Variants of an antibody Fv against Alba

The starting design was an antibody Fv modelled against a mostly helical face of Alba, a DNA/RNA-binding protein from Pyrococcus horikoshii. All structures and outcomes here were computed, not measured.

Target: MTEEHVVYIGKKPVMNYVLAVITQFHEGAKEVSIKARGRAISRAVDVAEIVRNRFLKDDVDVKEIKIGTEELPTADGRTTNTSTIEIVLARKT

Starting design: VH: QVQLVQSGAEVKKPGASVKVSCKAFGYTFTSDLIHWVRQAPGQGLEWVGWILDVFGLTRYAQKFQGRVTMTRDTSISTAYMELSRLRSDDTAVYYCARLDLGGEDALDSWGQGTMVTVSS VL: DIQMTQSPSSVSASVGDRVTIACQASQYVGIFVNWYQQRPGKAPQLLIYAADSLESGVPSRFSGSGSGTDFTLTINSLQPEDFATYYCQQSFDVPLTFGGGTKLEIK

In silico complex, binder last:
Amino acid sequence: MTEEHVVYIGKKPVMNYVLAVITQFHEGAKEVSIKARGRAISRAVDVAEIVRNRFLKDDVDVKEIKIGTEELPTADGRTTNTSTIEIVLARKT
Amino acid sequence: QVQLVQSGAEVKKPGASVKVSCKAFGYTFTSDLIHWVRQAPGQGLEWVGWILDVFGLTRYAQKFQGRVTMTRDTSISTAYMELSRLRSDDTAVYYCARLDLGGEDALDSWGQGTMVTVSS
Amino acid sequence: DIQMTQSPSSVSASVGDRVTIACQASQYVGIFVNWYQQRPGKAPQLLIYAADSLESGVPSRFSGSGSGTDFTLTINSLQPEDFATYYCQQSFDVPLTFGGGTKLEIK
């Protein structure tokens, strides 16, 4: 069974998420998933790019990118559709 | 307020080594990248490498690979850069600079610089 | 390695002028470009990060723009303290690389 390691992208500075991803790889993760919705999607791409090009260059690369749509409730009790991304970074064999 | 204080100027002969220190003040030394950047007299800025304090992870520019070693001593909030087999074209001011991993992706604090002169 | 080409290498201008400095990356760097100011005999200081974001405490007359490969630093209404050398720097890929610098001189 593959252990799941996930970092959810929010509003913190981009380097907070970069550190979270690197920490999981340092602790032995073989794969780390970066998940984001809506406006956080570009930040998720930034995090993935910084990790694989700057910090873990030659060690980690993008294995898979999954996109989708998620129905989320709004504050007024209605729902909205929000774009989603999952970027899977994996150690190179 | 963040402050980086570097060791004093060094004069070395070709073939020797130099070790420059960079001591951090005014923040909790927990999640820093310390970069080293040099500037030859009258020239531009050249990145030497960085060390990630948390994991001791390092990256060096290819031209320094095999000659540079970056280390840290977290107990005294100090980073070090050691450059070996010195040549005259290593004469430069060496700067340390901080990237705060709790902040934005930029070198927001710089040391005062350490002049290293290599002459026969 | 990603090469950063700055232009011009020097510029003469007067107090009150508007100056634009260009920086071109040899390949895609996204928005991962920073700008630094260096006064003679001093360490560099951060002005702009992430292509267009102003560092805290930097006067609003400084601005950055660009993405991909082409980046610009603009100084509106030069002040006497702005006469210095300016460097762009990419942080997209290692090794991190700087432009050759632009020396801004008083006319």
């Amino acid at each position: 069974m593959t252990e799941e390691h996930v970092v959810y992208i929010g509003k913190k500075p981009v380097m907070n998420y970069v550190l979270a991803v690197i920490t999981q790889f340092h602790e032995g993760a073989k794969e780390v998933s970066i998940k984001a919705r809506g406006r956080a999607i570009s930040r998720a791409v930034d995090v993935a790019e910084i990790v694989r090009n700057r910090f873990l260059k030659d060690d980690v690369d993008v294995k898979e990118i999954k996109i989708g749509t998620e129905e989320l409730p709004t504050a007024d009790g209605r729902t909205t559709n929000t774009s989603t991304i999952e970027i899977v970074l994996a150690r190179k064999t | 307020q963040v402050q980086l204080v570097q060791s004093g100027a060094e004069v070395k002969k070709p073939g020797a080594s130099v070790k420059v220190s960079c001591k951090a003040f005014g923040y909790t030394f927990t999640s820093d990248l310390i970069h080293w950047v040099r500037q030859a007299p009258g020239q531009g800025l050249e990145w030497v490498g960085w060390i990630l304090d948390v994991f001791g992870l390092t990256r060096y520019a290819q031209k320094f690979q095999g000659r540079v070693t970056m280390t840290r001593d977290t107990s005294i909030s100090t980073a070090y850069m050691e450059l070996s087999r010195l040549r005259s074209d290593d004469t430069a001011v060496y700067y340390c600079a901080r990237l705060d991993l709790g902040g934005e992706d930029a070198l927001d604090s710089w040391g005062q610089g350490t002049m290293v002169t290599v002459s026969s | 390695d990603i090469q950063m080409t700055q232009s011009p290498s020097s510029v003469s201008a007067s107090v009150g002028d508007r100056v634009t400095i260009a920086c071109q990356a040899s390949q895609y760097v996204g928005i991962f470009v920073n700008w630094y100011q260096q006064r003679p005999g001093k360490a560099p200081q951060l002005l702009i990060y992430a292509a267009d974001s102003l560092e805290s405490g930097v006067p609003s007359r400084f601005s950055g723009s660009g993405s991909g490969t082409d980046f610009t630093l603009t100084i509106n209404s030069l002040q006497p303290e702005d006469f210095a050398t300016y460097y762009c720097q990419q942080s997209f890929d290692v090794p991190l690389t700087f432009g050759g610098g632009t020396k801004l001189e008083i006319k």

Binder residues are marked HC (heavy chain) or LC (light chain) and numbered sequentially along each chain; unmarked residues are the target's. The HC loops covered a hydrophobic patch formed by target M15, L19, I22 and F55, while the LC loops met a more polar stretch including D46, N53, R54 and K57. Each trial modified the best design so far, called the template.

Trial 1 evaluated HC R59W + LC F32M. The arginine had bonded to target D59 and the backbone of F55 and K57, and the phenylalanine had rested against D46 and I50. The resulting binder was predicted to be about as tight as the template, which was retained. Methionine kept both contacts, while tryptophan found no steady partner. New backbone hydrogen bonds elsewhere may have compensated.

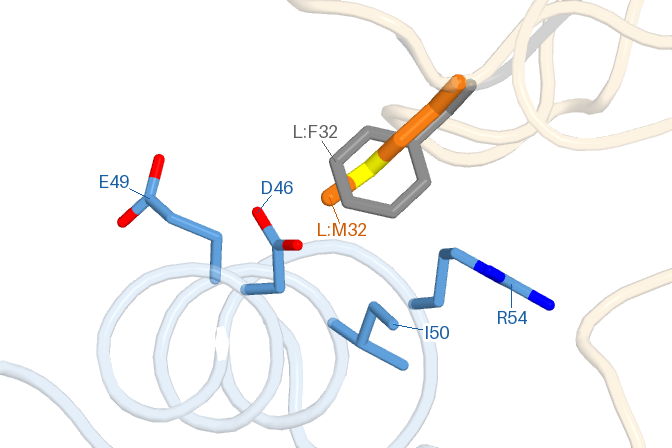
LC F32M, with the old side chain gray, the new one orange, and target D46, E49, I50 and R54 blue. In every panel, a dashed line is a polar contact in that particular model; the text follows the consensus of the predictions, so the two can differ.

Trial 2 combined HC F55P + HC A106F + LC F92L + LC V94T. HC F55 had lain across L19, I22, T23 and H26, LC F92 against N53, and LC V94 against R54 and K57; HC A106 had no steady partner. Predicted binding afterward was far weaker, and the set was dropped. The variant could not be placed reliably, so contacts offered no explanation.

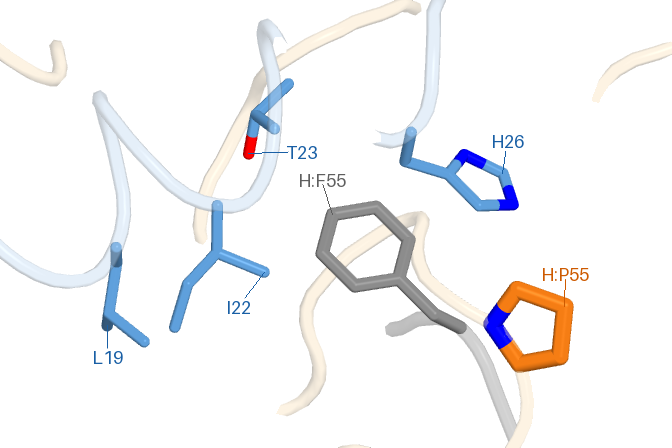
HC F55P beside target L19, I22, T23 and H26.

Trial 3 made one replacement, HC L33V, at a CDR-H1 position touching target F55. Modelled engagement intensified, and the variant became the template. Valine still reached F55, while HC G103 gained a backbone hydrogen bond with M15 and HC D105 met I50. The shorter side chain probably let CDR-H3 settle closer.

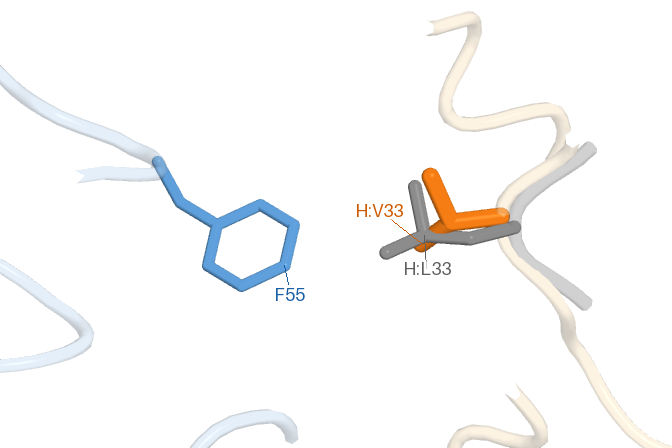
HC L33V beside target F55.

Trial 4 concerned HC L101M + LC V94D, where leucine had touched L19 and valine R54 and K57. The pair helped predicted binding and was carried forward. Methionine contacted both M15 and L19 and formed a backbone hydrogen bond with N16, while aspartate added one with N53. A flexible hydrophobe plausibly suited the patch, and an acid its basic neighbours, but neither was tested alone.

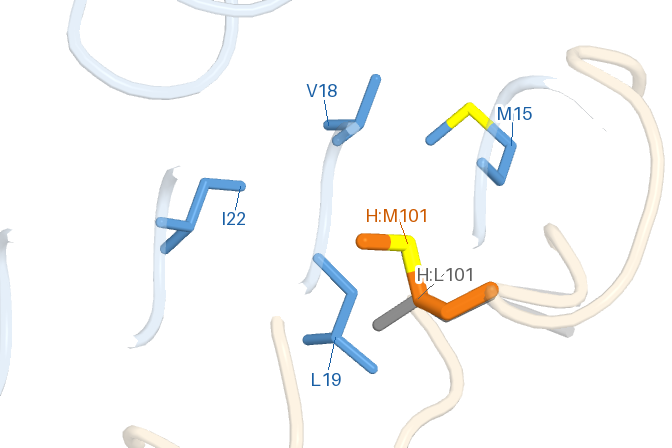
HC L101M beside target M15, V18, L19 and I22.

Trial 5 introduced HC L57M + HC D105N + LC I31R + LC D93S. HC D105 and LC D93 had formed salt bridges with R54 and K57, respectively; HC L57 had grazed I22 and L56, and LC I31 had grazed D46. With these replacements, binding was expected to improve, and all four joined the template. Both salt bridges became hydrogen bonds, the other two positions stayed peripheral, and LC F92 regained contact with N53. Neutral polar partners apparently sufficed, although the source of the gain remained unclear.

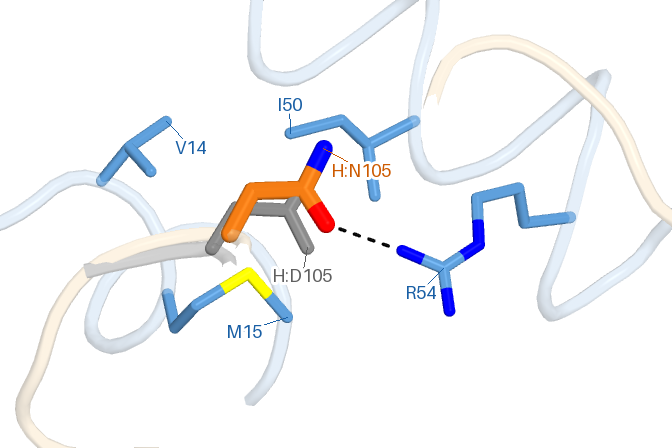
HC D105N beside target V14, M15, I50 and R54.

Trial 6 evaluated HC F55Q + HC R59D + HC G103V + LC F92W. The old residues had met, in order, the helix around I22, the R54 backbone, the M15 backbone and N53. The resulting binder was predicted to be far looser and was discarded. No dependable pose emerged, though valine may have crowded a spot where glycine approached the target closely.

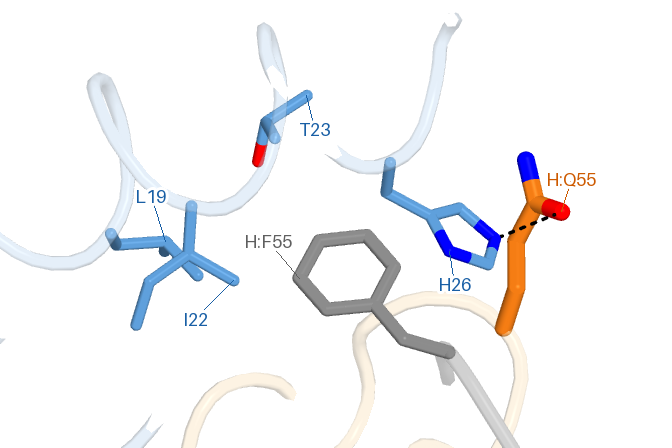
HC F55Q beside target L19, I22, T23 and H26.

Trial 7 combined HC V33T + HC D53I + LC F32L + LC F92L. HC V33 had touched target F55, LC F32 had covered D46, E49 and I50, and LC F92 had met N53; HC D53 had no lasting contact. Computed binding afterward was about the same, so the template stood. Threonine only brushed F55, and LC L92 took over E49 from position 32, suggesting that smaller hydrophobes could share this surface.

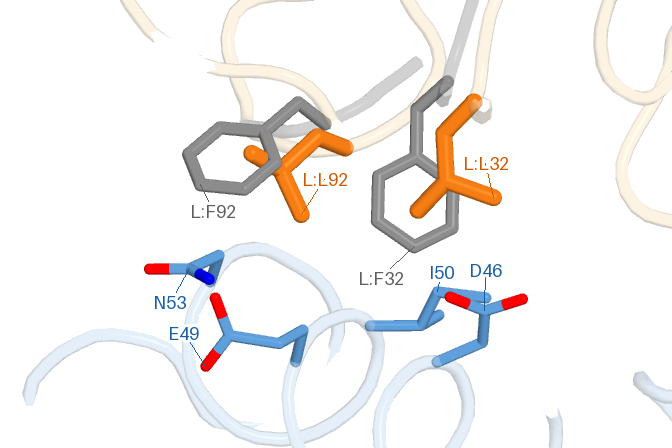
LC F32L + LC F92L beside target D46, E49, I50 and N53.

Trial 8 made HC F55T + HC L99D + HC N105F + LC F92L. The two phenylalanines had met the I22 helix and N53, HC L99 had touched M15, and HC N105 had contacted M15, I50 and R54. Modelled engagement waned sharply, and the set was dropped. Aspartate formed a salt bridge with R54 and HC F105 reached V14 and I50, but threonine lost the helix and CDR-H3 lost its hydrogen bonds to N16. The new charge pair seemingly could not repay the disrupted packing.

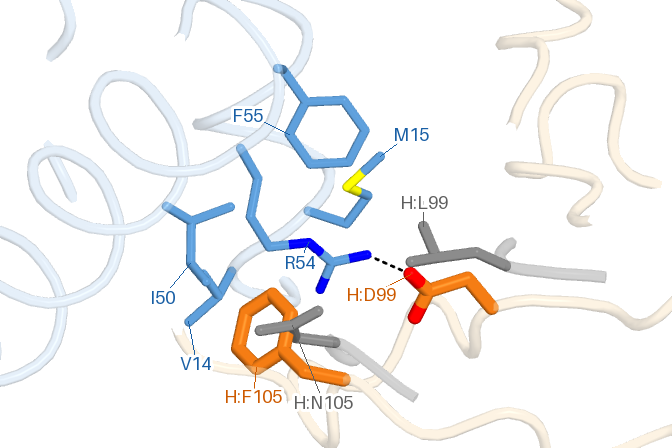
HC N105F + HC L99D beside target V14, M15, I50, R54 and F55.

Trial 9 concerned HC F55P + HC G102N + LC F32L + LC F92L. The glycine backbone had bonded to N16, and the phenylalanines had covered the I22 helix, the D46 region and N53. The set left predicted binding about unchanged and was not kept. Proline retained I22 and H26, asparagine bonded to N16, and HC M57 reached H26. A compact nonpolar ring thus appeared adequate at HC 55 in this combination.

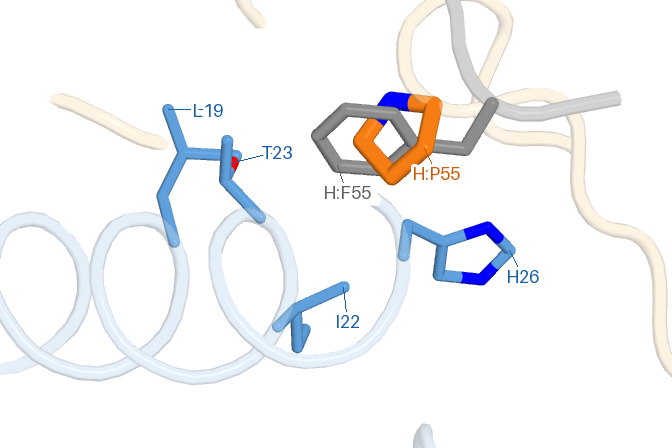
HC F55P beside target L19, I22, T23 and H26.

Trial 10 introduced HC R59W + HC G103F + HC N105E + LC F92E. The HC residues had supplied hydrogen bonds to R54 and M15, and LC F92 had touched N53. With these replacements, binding was expected to weaken greatly, and the template stayed. The new pose was too uncertain to interpret, though added bulk in CDR-H3 was again a possible cause.

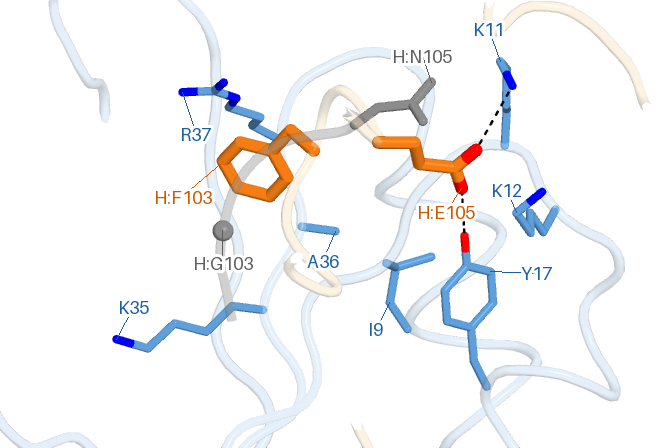
HC G103F + HC N105E, with the old binder laid onto the new pose, beside target I9, K11, K12, Y17, K35, A36 and R37.

Trial 11 evaluated HC W50L + HC M101Y + HC N105L. Tryptophan had pressed against target F55, methionine against M15 and L19, and asparagine had bonded to R54. The resulting binder was predicted to be much looser and was set aside. HC L50 barely reached F55. Tyrosine and HC L105 kept their hydrophobic contacts, but the R54 bond disappeared, as did backbone bonds from HC G102 and HC G103. Packing alone was probably insufficient to seat the loop.

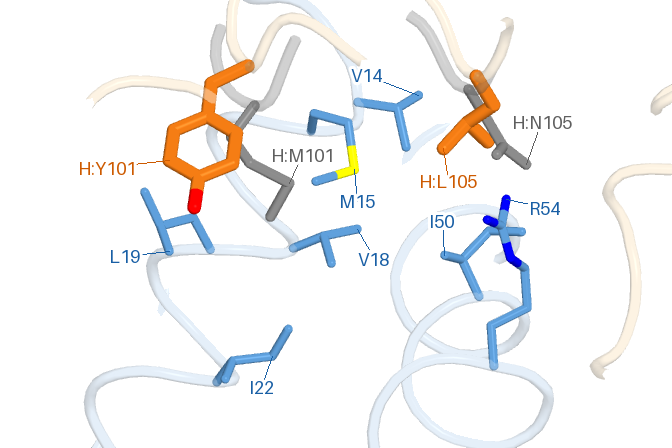
HC M101Y + HC N105L beside target V14, M15, V18, L19, I22, I50 and R54.

Trial 12 combined HC S31K + LC V29I + LC F92L. Serine had grazed L19, valine had no steady partner, and phenylalanine had leaned on N53. Predicted binding afterward was slightly stronger, and the variant became the template. Leucine lightly touched E49, N53 and R54, while the other two made no lasting contact, leaving the small gain unexplained.

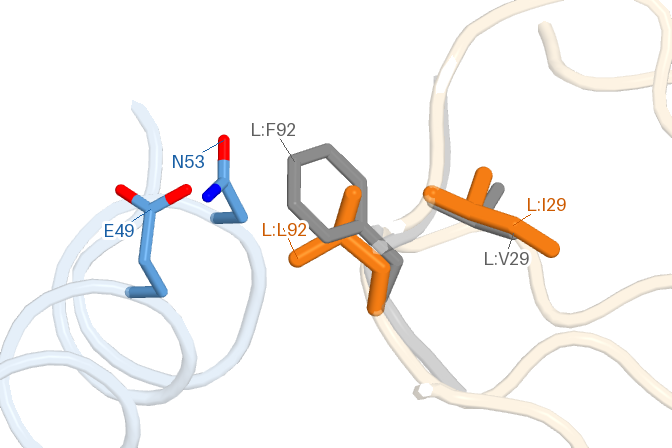
LC F92L + LC V29I, shown with target E49 and N53.

Trial 13 made HC D53I alone, at a CDR-H2 position without steady target contact. Modelled engagement persisted essentially unchanged, and aspartate was retained. Isoleucine found no partner either, which likely explained the indifference.

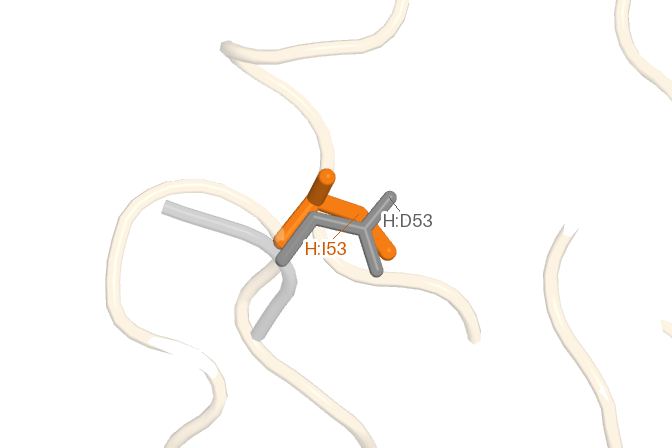
HC D53I, with no target residue near enough to draw.

Trial 14 concerned HC L99N, where leucine had touched target M15 and F55. It made little difference to predicted binding and was not adopted. Asparagine only skimmed M15 and R54, suggesting that close packing here was dispensable.

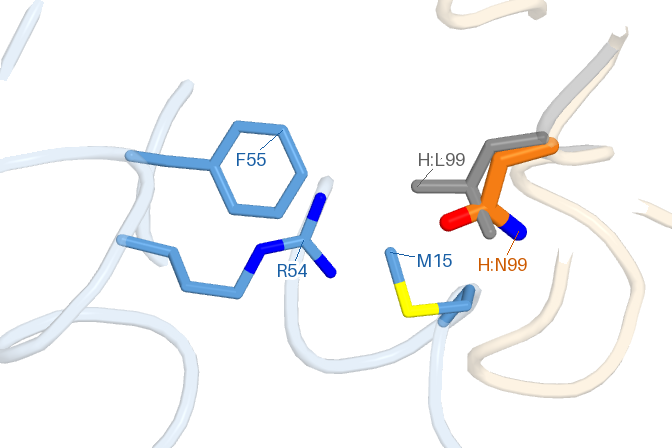
HC L99N beside target M15, R54 and F55.

The best design was the template from trial 12, which also carried the replacements of trials 3, 4 and 5. It was predicted to bind far better than the start, with a confidently modelled interface.

Final design: VH: QVQLVQSGAEVKKPGASVKVSCKAFGYTFTKDVIHWVRQAPGQGLEWVGWILDVFGMTRYAQKFQGRVTMTRDTSISTAYMELSRLRSDDTAVYYCARLDMGGENALDSWGQGTMVTVSS VL: DIQMTQSPSSVSASVGDRVTIACQASQYIGRFVNWYQQRPGKAPQLLIYAADSLESGVPSRFSGSGSGTDFTLTINSLQPEDFATYYCQQSLSDPLTFGGGTKLEIK

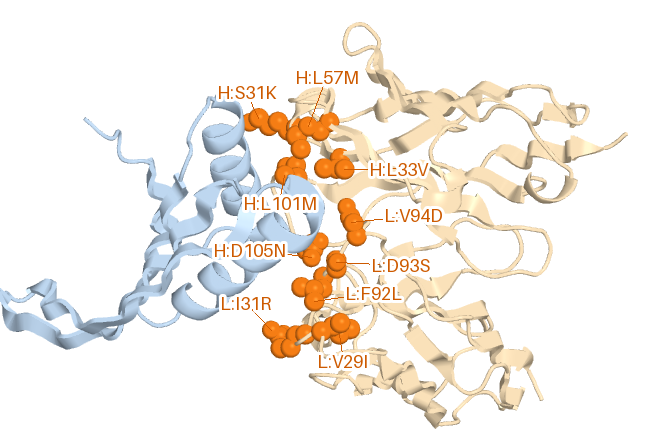
The final complex, with the target pale blue, the binder pale orange, and side chains differing from the start as orange spheres.

Overall, the predictions favored nonpolar cover for Alba's hydrophobic patch: valine at HC 33 and tryptophan at HC 50 against target F55, methionine at HC 101 over M15 and L19, and phenylalanine, or in one combination proline, at HC 55. They also favored a CDR-H3 backbone bonded to M15 and N16, and polar partners for R54 and K57, namely HC N105, LC S93 and LC D94, the last forming a salt bridge with R54 in the final model. HC 53, LC 32 and LC 92 allowed some latitude. The choices to avoid, each seen only alongside other replacements, were bulk at HC 103, hydrophobes or glutamate at HC 105, polar residues at HC 55, an acid at HC 99, and a smaller side chain at HC 50.